The surface this binder covers on a thioredoxin domain-containing protein from Legionellaceae centres on a largely hydrophobic strand, bordered by loops and by a helix bearing positively charged side chains.

Target sequence: MRARIFLGFALAFIIFAADAKESQWLTTMIAEHELSAKQRFVQVSNKNGKSFFSTHGFILFYGSLCPHCKRFAPILKGWANRNKAEVLALSLDNQPLPEFPNFLPATTEWINAAFGSNAINYPALFLVNHKTKALYPVGFGSMTESELHNRMESLIAKVKKYENKGRM

Starting binder, a minibinder of 82 residues: SGPLNDEEGRAYNYYNDIAMDTLMELGASPRDLAPVIIESMYIIKQMLRRGEPLPSKEEFQEMVKEIYAAYRAAVEAAERGQ

Structure prediction before any mutation:
Amino acid sequence: MRARIFLGFALAFIIFAADAKESQWLTTMIAEHELSAKQRFVQVSNKNGKSFFSTHGFILFYGSLCPHCKRFAPILKGWANRNKAEVLALSLDNQPLPEFPNFLPATTEWINAAFGSNAINYPALFLVNHKTKALYPVGFGSMTESELHNRMESLIAKVKKYENKGRM
Amino acid sequence: SGPLNDEEGRAYNYYNDIAMDTLMELGASPRDLAPVIIESMYIIKQMLRRGEPLPSKEEFQEMVKEIYAAYRAAVEAAERGQ
Repeated sequence: MRARIFLGFALAFIIFAADAKESQWLTTMIAEHELSAKQRFVQVSNKNGKSFFSTHGFILFYGSLCPHCKRFAPILKGWANRNKAEVLALSLDNQPLPEFPNFLPATTEWINAAFGSNAINYPALFLVNHKTKALYPVGFGSMTESELHNRMESLIAKVKKYENKGRM
Repeated sequence: SGPLNDEEGRAYNYYNDIAMDTLMELGASPRDLAPVIIESMYIIKQMLRRGEPLPSKEEFQEMVKEIYAAYRAAVEAAERGQ
């Protein structure tokens, strides 16, 4: 146990040093994804308050030929549309899915930020806070609509509590 | 590597939630969550693929705390040495 932990942390140490420098790419990618929207959550108020997804979005890692990714993509797209959540789709093979024609490449920098030195599990879904750059792993593999819904209901409540405590 | 099957996915989600709750309770900063959770989940995935017994909730919470402590040490060392 301890020897495996130390070996893993040696690899994580190298990756985490690179990740600290690469956290700026998440901010840029989120901003580019939002270019066509007038959703500047820091400087724009809506008349009824802010929705959770005005400050948070999704990052999806996928491969275009992956059967679980093909099954999950319409489920995620539907959920995200209903909740007005933006999705940054990162392709491991530089090919689109029908649901995400405006993908970006999953560069080594993106992969390292999400997975470190570990093997890539995909499809992989993360929630990101646009302002703090916090990444919250949502799930890996295909989820049904009810599984995604239940996980997001729990995660949103948890993240709200966590982020509010950080403001104290 | 590659996609998880349904049984692996359910186990992964269970331990992912424990790791996230543990770190949030410890007051870990937002930037530390994903790296520590992913490292912790790699260990669970390896146990599943080897057919090893999965840890209890309490055992896994201790593993997460150890991984977090080592992660913080590594980040602090990197900040000193660039």

The binder's first two helices lie over target Tyr136, Pro137 and Phe140, while binder Asp17 and Asp21 form salt bridges with target Arg151 and Lys158. The structures are computed, not measured, and whether an edit strengthens, weakens or maintains binding is also judged computationally. Each round edits the best binder so far, called the reference, and is compared with it.

## Round 1: Positions 38, 50 and 71

What does I38M/R50Q/Y71H do? It is favored by the calculation and becomes the reference. Binder Met38, in helix 2, keeps isoleucine's contacts with target Phe115, Phe126 and Phe140 and adds Pro137, which binder Ala34 releases. Position 50 makes no lasting contact, and binder His71 only grazes target Ile14. Flexible methionine plausibly fits the aromatic cluster better, though its effect is not isolated.

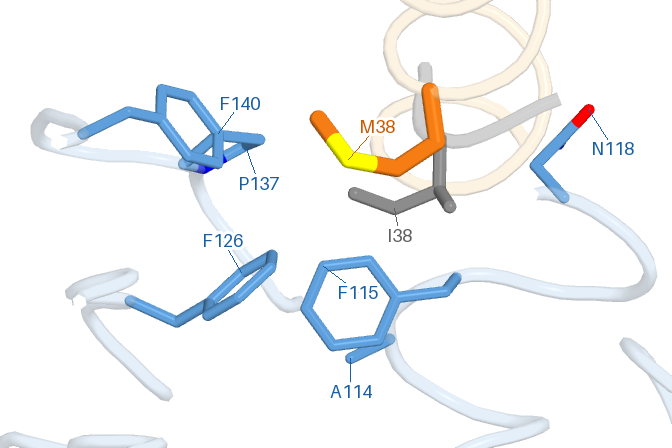
I38M, with the old side chain gray, the new one orange, and target residues including Phe115, Phe126, Pro137 and Phe140 blue. Dashes in these pictures mark polar contacts in a single prediction; some don't hold up in repeat predictions, and the text doesn't count them.

## Round 2: Positions 42 and 45

How does Y42Q/K45S fare in helix 2? Predicted affinity is about the same, so the reference stays. Binder Gln42 retains tyrosine's contact with target Asn118 but loses Ala119, and binder Ser45 only brushes target Asn121, to which lysine hydrogen-bonds. These loop contacts appear dispensable.

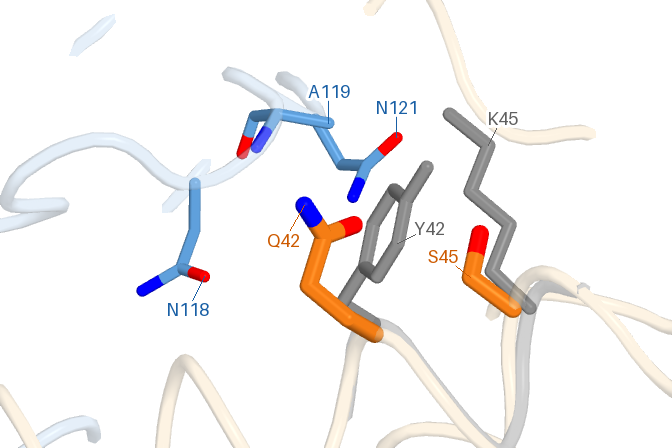
Y42Q/K45S near target Asn118, Ala119 and Asn121, with the old binder laid onto the new pose.

## Round 3: Positions 16, 33 and 35

What follows from N16M/L33V/P35F? Predicted binding is far weaker, and the edits are dropped. In helix 1, binder Met16 lies along target residues 137 to 140 but cannot make asparagine's hydrogen bond to the Pro137 backbone. In helix 2, the shorter Val33 loses target Tyr136 and scarcely reaches Tyr162, while binder Phe35 gains contacts with target Ala12 and Phe16. An unsatisfied backbone group and looser packing are both plausible costs.

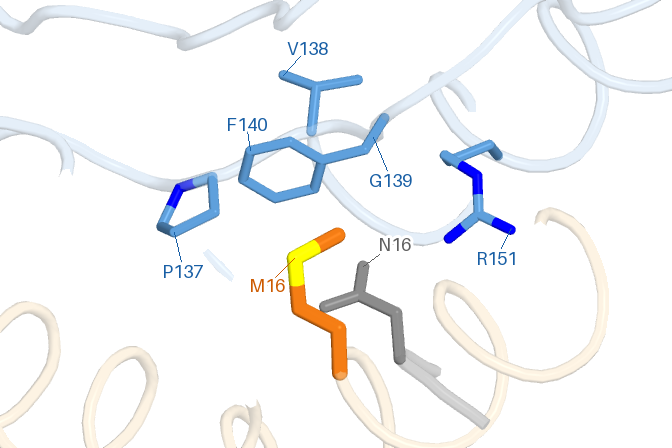
N16M beside target Pro137, Val138, Gly139 and Phe140.

## Round 4: Positions 4 and 35

How does L4I/P35N compare? It is inferior by the score and is set aside. In the binder's opening loop, Ile4 keeps leucine's contacts and adds target His68 and Gly141, while binder Asn35 just skims target Asn118. However, the binder moves, and helix 2 loses contact with target Leu135, Tyr136 and Met168 at positions 34, 33 and 30. Replacing a rigid proline may unsettle that helix, but either edit could be responsible.

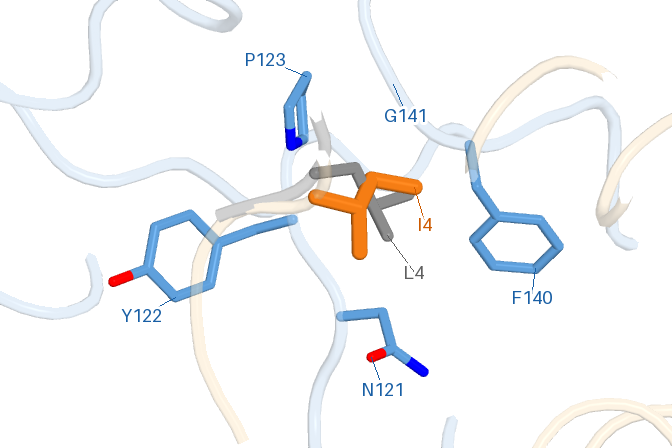
L4I among target Asn121, Tyr122, Phe140 and Gly141.

## Round 5: Positions 1, 39 and 74

What is the effect of S1T/E39R/A74G? The calculation has no clear preference, and the reference stands. Binder Thr1 loosens its contact with target Ala119 and Ile120, binder Arg39 rests more fully against target Asn118, and position 74 stays uninvolved. With an uncharged partner, the charge at 39 seems to matter little.

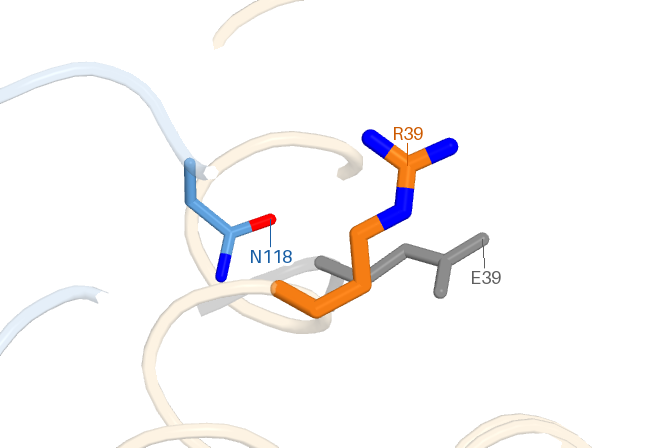
E39R next to target Asn118.

## Round 6: Positions 12 and 33

What happens with Y12M/L33W? Predicted affinity is lower, so neither edit is kept. Binder Met12 stays against target Asn121 and Phe140 but lacks tyrosine's hydrogen bond to Asn121. Binder Trp33 still meets target Tyr136 and Tyr162, yet binder Met20 and Met24 lose Tyr136, and binder Ser29 loses its backbone bond to Tyr162. The bulky indole may be displacing its neighbours.

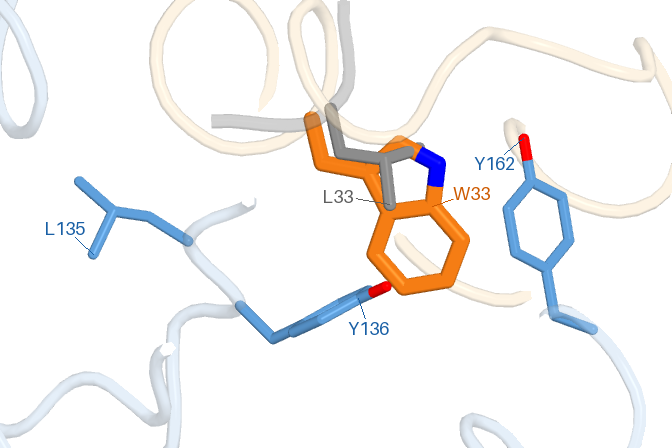
L33W against target Leu135, Tyr136 and Tyr162.

## Round 7: Positions 21 and 34

Where does D21N/A34Q lead? It is strongly disfavored by the calculation and is discarded. Binder Asn21 replaces the salt bridge to target Lys158 with a hydrogen bond. Binder Gln34 keeps contact with target Leu135 and adds bonds to the backbone of Ala113 and Ala114. The lost charge pairing seems the likelier cost, although the edits are not tested apart.

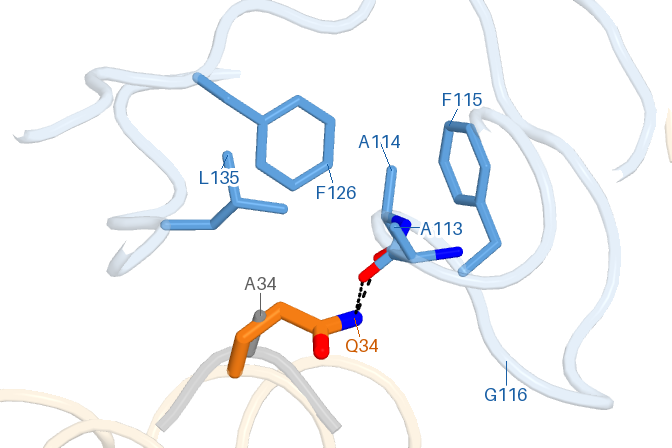
A34Q near target Ala113, Ala114 and Leu135.

## Round 8: Positions 1, 30 and 34

What does S1Q/P30K/A34V do? Predicted binding is essentially unchanged, and the reference remains. Binder Val34 reaches beyond target Leu135 to Ala114 and Pro137. Binder Lys30 gains target Thr132, loses Met168, and makes a backbone bond to Tyr162 as binder Ser29 gives one up. Binder Gln1 loses target Ile120. Gains and losses may cancel.

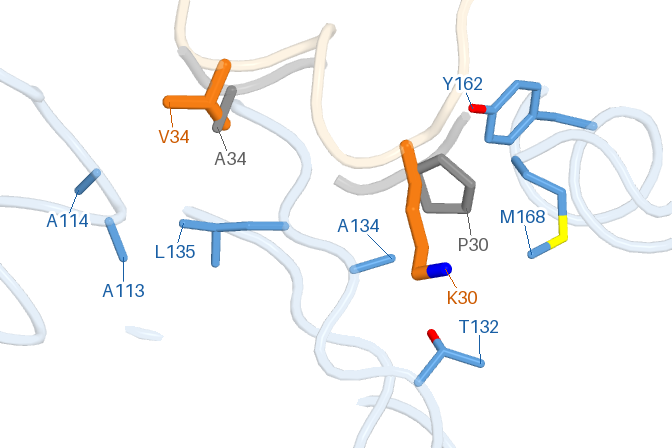
P30K/A34V with target Ala114, Thr132, Ala134, Leu135 and Tyr162.

## Round 9: Positions 12 and 42

How does Y12L/Y42S fare? It is predicted to bind more tightly and becomes the reference. Binder Leu12 gives up the hydrogen bond to target Asn121 but still sits against it and Phe140, while binder Ser42 keeps only target Asn118. The binder resettles, and its opening loop gains a hydrogen bond to target Ile120 and contacts with Cys66 and Tyr122. Removing two large rings may let that loop seat more closely.

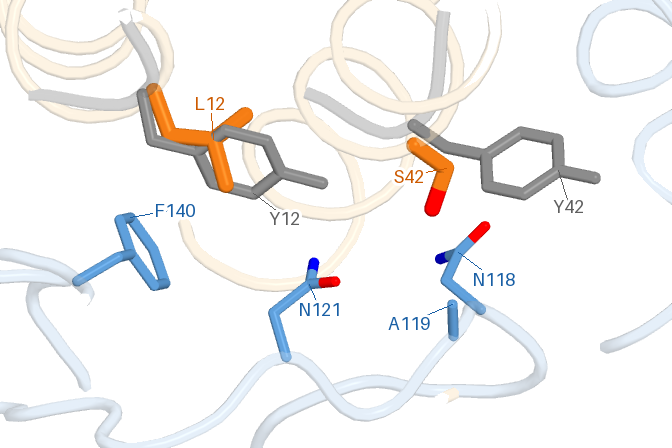
Y12L/Y42S beside target Asn118, Ala119, Asn121 and Phe140.

## Round 10: Positions 34, 40 and 78

What comes of adding charges with A34R/S40D/A78E? The variant is level by the score and is not kept. Where alanine makes only slight contact, binder Arg34 forms salt bridges with target Asp19 and Glu22 and a bond to the Ala113 backbone. Binder Asp40 has no steady partner, and binder Glu78 grazes target Ala17. The cost of taking charges out of water may offset the new bridges.

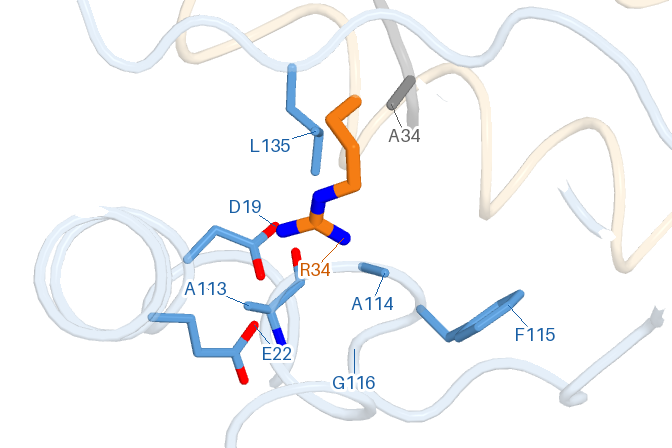
A34R with target Asp19, Glu22, Ala113 and Leu135.

## Round 11: Positions 1, 3 and 39

How does S1Q/P3Y/E39R compare? Predicted affinity holds steady, leaving the reference in place. Binder Tyr3 adds target Pro67 to proline's contacts, and binder Arg39 leans on target Asn118, but position 1 loses its hydrogen bond to target Ile120. The opening loop's backbone bonds also rearrange, perhaps offsetting the added packing.

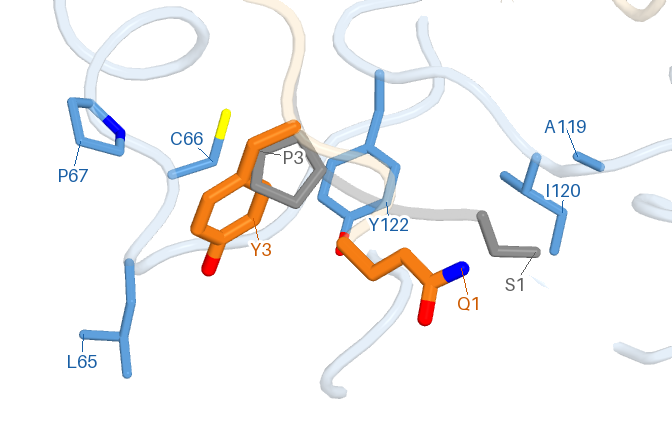
S1Q/P3Y near target Cys66, Pro67, Ile120 and Tyr122.

## Round 12: Positions 1, 50 and 67

What about S1Q/Q50R/I67V? The calculation rates it alongside the reference, which stays. Binder Gln1 exchanges the bond to target Ile120 for contact with Ala119, while positions 50 and 67 have no lasting contact before or after. Serine's bond therefore seems to contribute little.

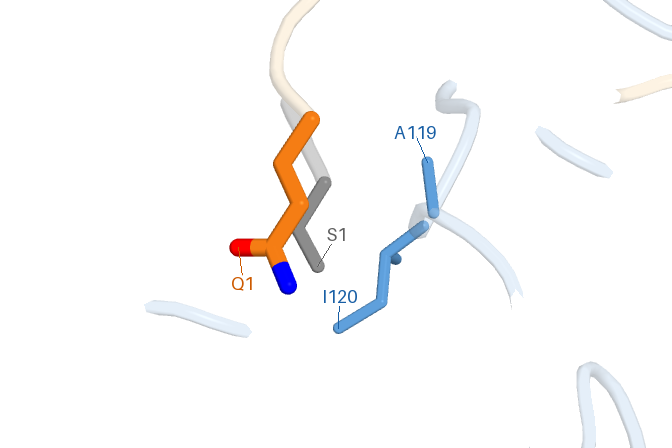
S1Q beside target Ala119 and Ile120.

## Round 13: Positions 41 and 45

What does M41L/K45L do in helix 2? Predicted binding is stronger, and this becomes the reference. Binder Leu41 takes over methionine's contact with target Phe140, and binder Leu45 rests on target Asn121 without lysine's hydrogen bond. In the adjusted pose, the opening loop gains a backbone bond to target Tyr122 and packing against Ile120 and Gly141. Leucines suit a helix and may give up less freedom on binding, though neither edit can be credited alone.

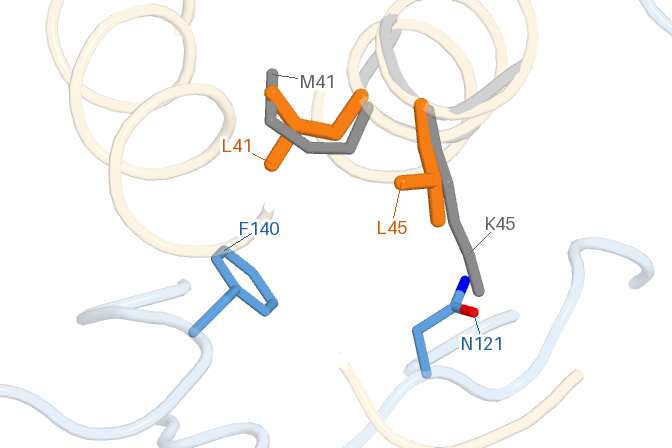
M41L/K45L at target Asn121 and Phe140, with the old binder laid onto the new pose.

## Round 14: Positions 5 and 14

What follows from N5S/Y14K? Predicted affinity hardly moves, so the reference is retained. Either residue at binder position 5 only brushes target His68, and position 14 in helix 1 has no steady partner, which probably explains the tolerance.

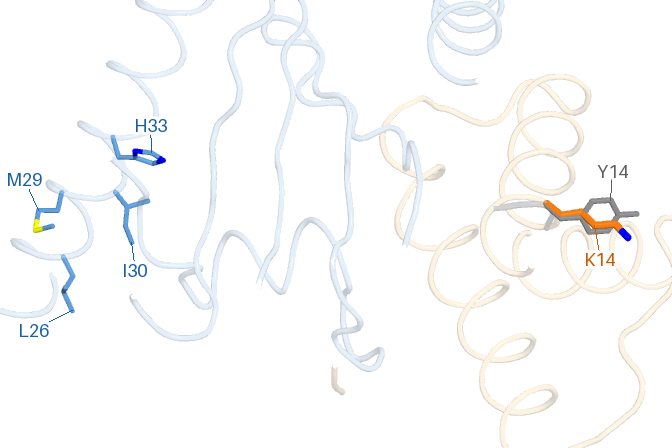
Y14K with target Leu26, Met29, Ile30 and His33.

## Round 15: Positions 30 and 49

How does P30V/R49K fare? It roughly ties by the score and is not carried forward. At the start of helix 2, binder Val30 extends its reach from target Tyr162 to Ala134, Tyr136 and Met168. Position 49 loses a faint contact with target Asn121, and binder Leu4 loses its bond to target His68. Broader packing brings no net predicted gain.

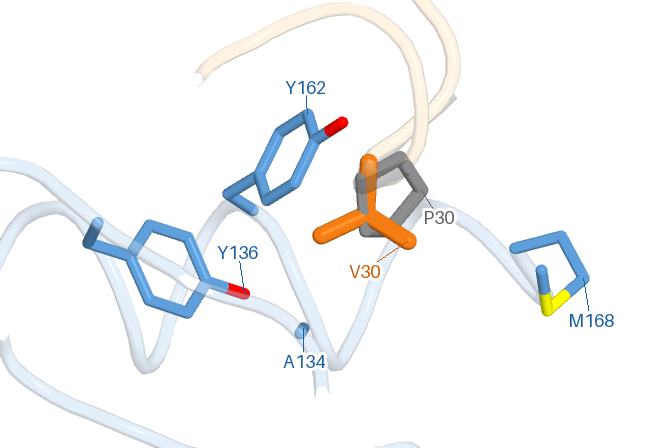
P30V among target Ala134, Tyr136, Tyr162 and Met168.

## Round 16: Positions 1, 24 and 39

What happens with S1Q/M24F/E39R? It is predicted to bind about as tightly, and the reference stands. Binder Phe24 keeps methionine's contacts with target Tyr136 and Tyr162 and adds Lys158, suggesting room for either hydrophobic shape. Binder Gln1 trades target Ile120 for Ala119, and position 39 remains marginal.

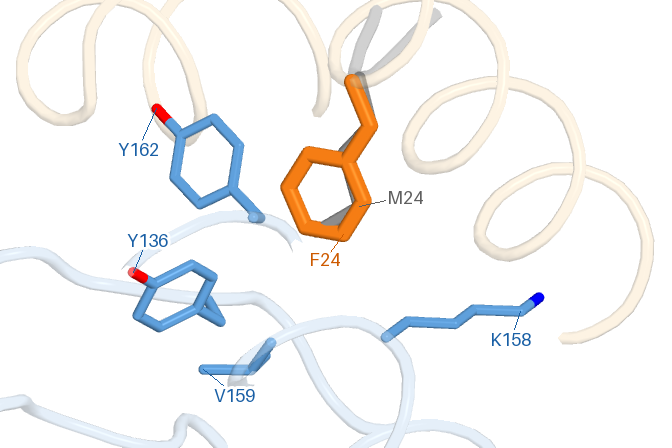
M24F against target Tyr136, Lys158 and Tyr162.

## Round 17: Positions 14 and 73

What is the effect of Y14D/A73W? The calculation is indifferent, and neither edit is adopted. Both positions lack steady target contact before and after, which is probably why such large changes in charge and size pass unnoticed.

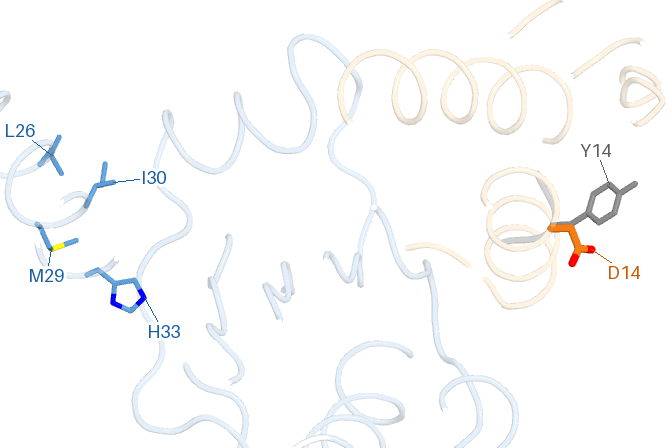
Y14D with target Leu26, Met29, Ile30 and His33.

## Round 18: Positions 7 and 70

How does E7M/A70L compare? Predicted binding is similar, so the reference stays. Neither position engages the target. As the binder moves, its Leu4 loses target His68 and Gly141, and its Asp6 loses a salt bridge to target Arg71. The contacts do not explain why these losses are tolerated.

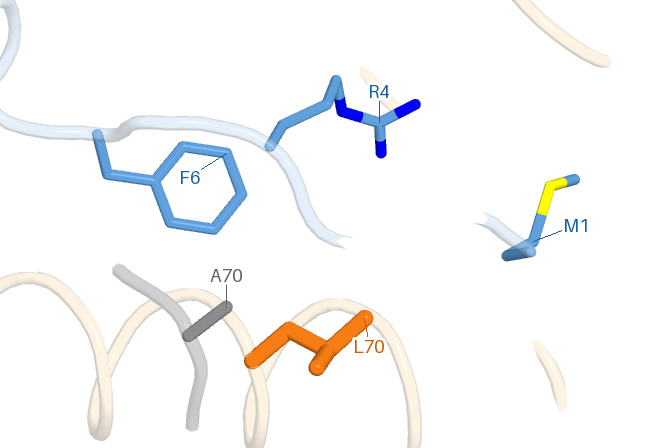
A70L with target Met1, Arg4 and Phe6.

## What the predictions favor

The best design is the reference from round 13, which carries Y12L/I38M/M41L/Y42S/K45L/R50Q/Y71H. Its predicted binding is far stronger than the start's, and its interface is modelled with confidence.

Final binder: SGPLNDEEGRALNYYNDIAMDTLMELGASPRDLAPVIMESLSIILQMLRQGEPLPSKEEFQEMVKEIYAAHRAAVEAAERGQ

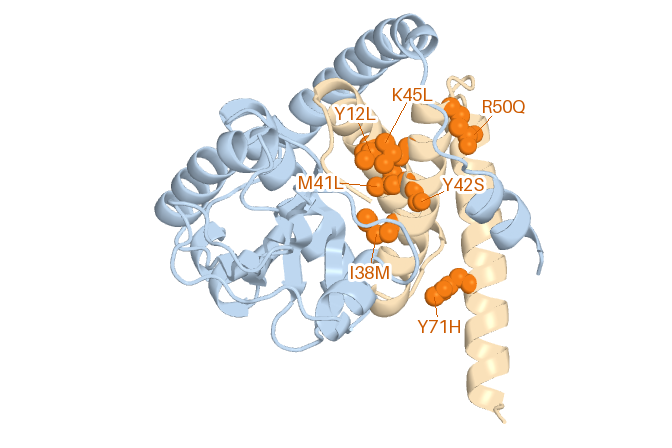
The final complex, with the target pale blue, the binder pale orange and side chains that differ from the start as orange spheres.

The predictions favor medium-sized hydrophobic side chains around target Pro137 and Phe140, supplied by binder Leu4, Leu12, Met38 and Leu41. Small Ser42 and nonpolar Leu45 on the binder face the neighbouring target loop, which pairs backbone to backbone with the binder's opening residues. At the strand's other end, binder Met20, Met24 and Leu33 cover the patch formed by target Tyr136 and Tyr162, with phenylalanine also tolerated at 24.

The favored designs also keep well-placed polar groups: binder Asn16 bonds to the target strand's backbone, and binder Asp17 and Asp21 pair with target Arg151 and Lys158. Extra contacts at binder positions 3, 30 and 34, and edits away from the interface alone, bring no clear predicted benefit. Because edits come in groups, the cautions are inferences, but the predictions argue against removing the amide at 16 or the charge at 21, shrinking or enlarging binder Leu33, and replacing binder Pro35.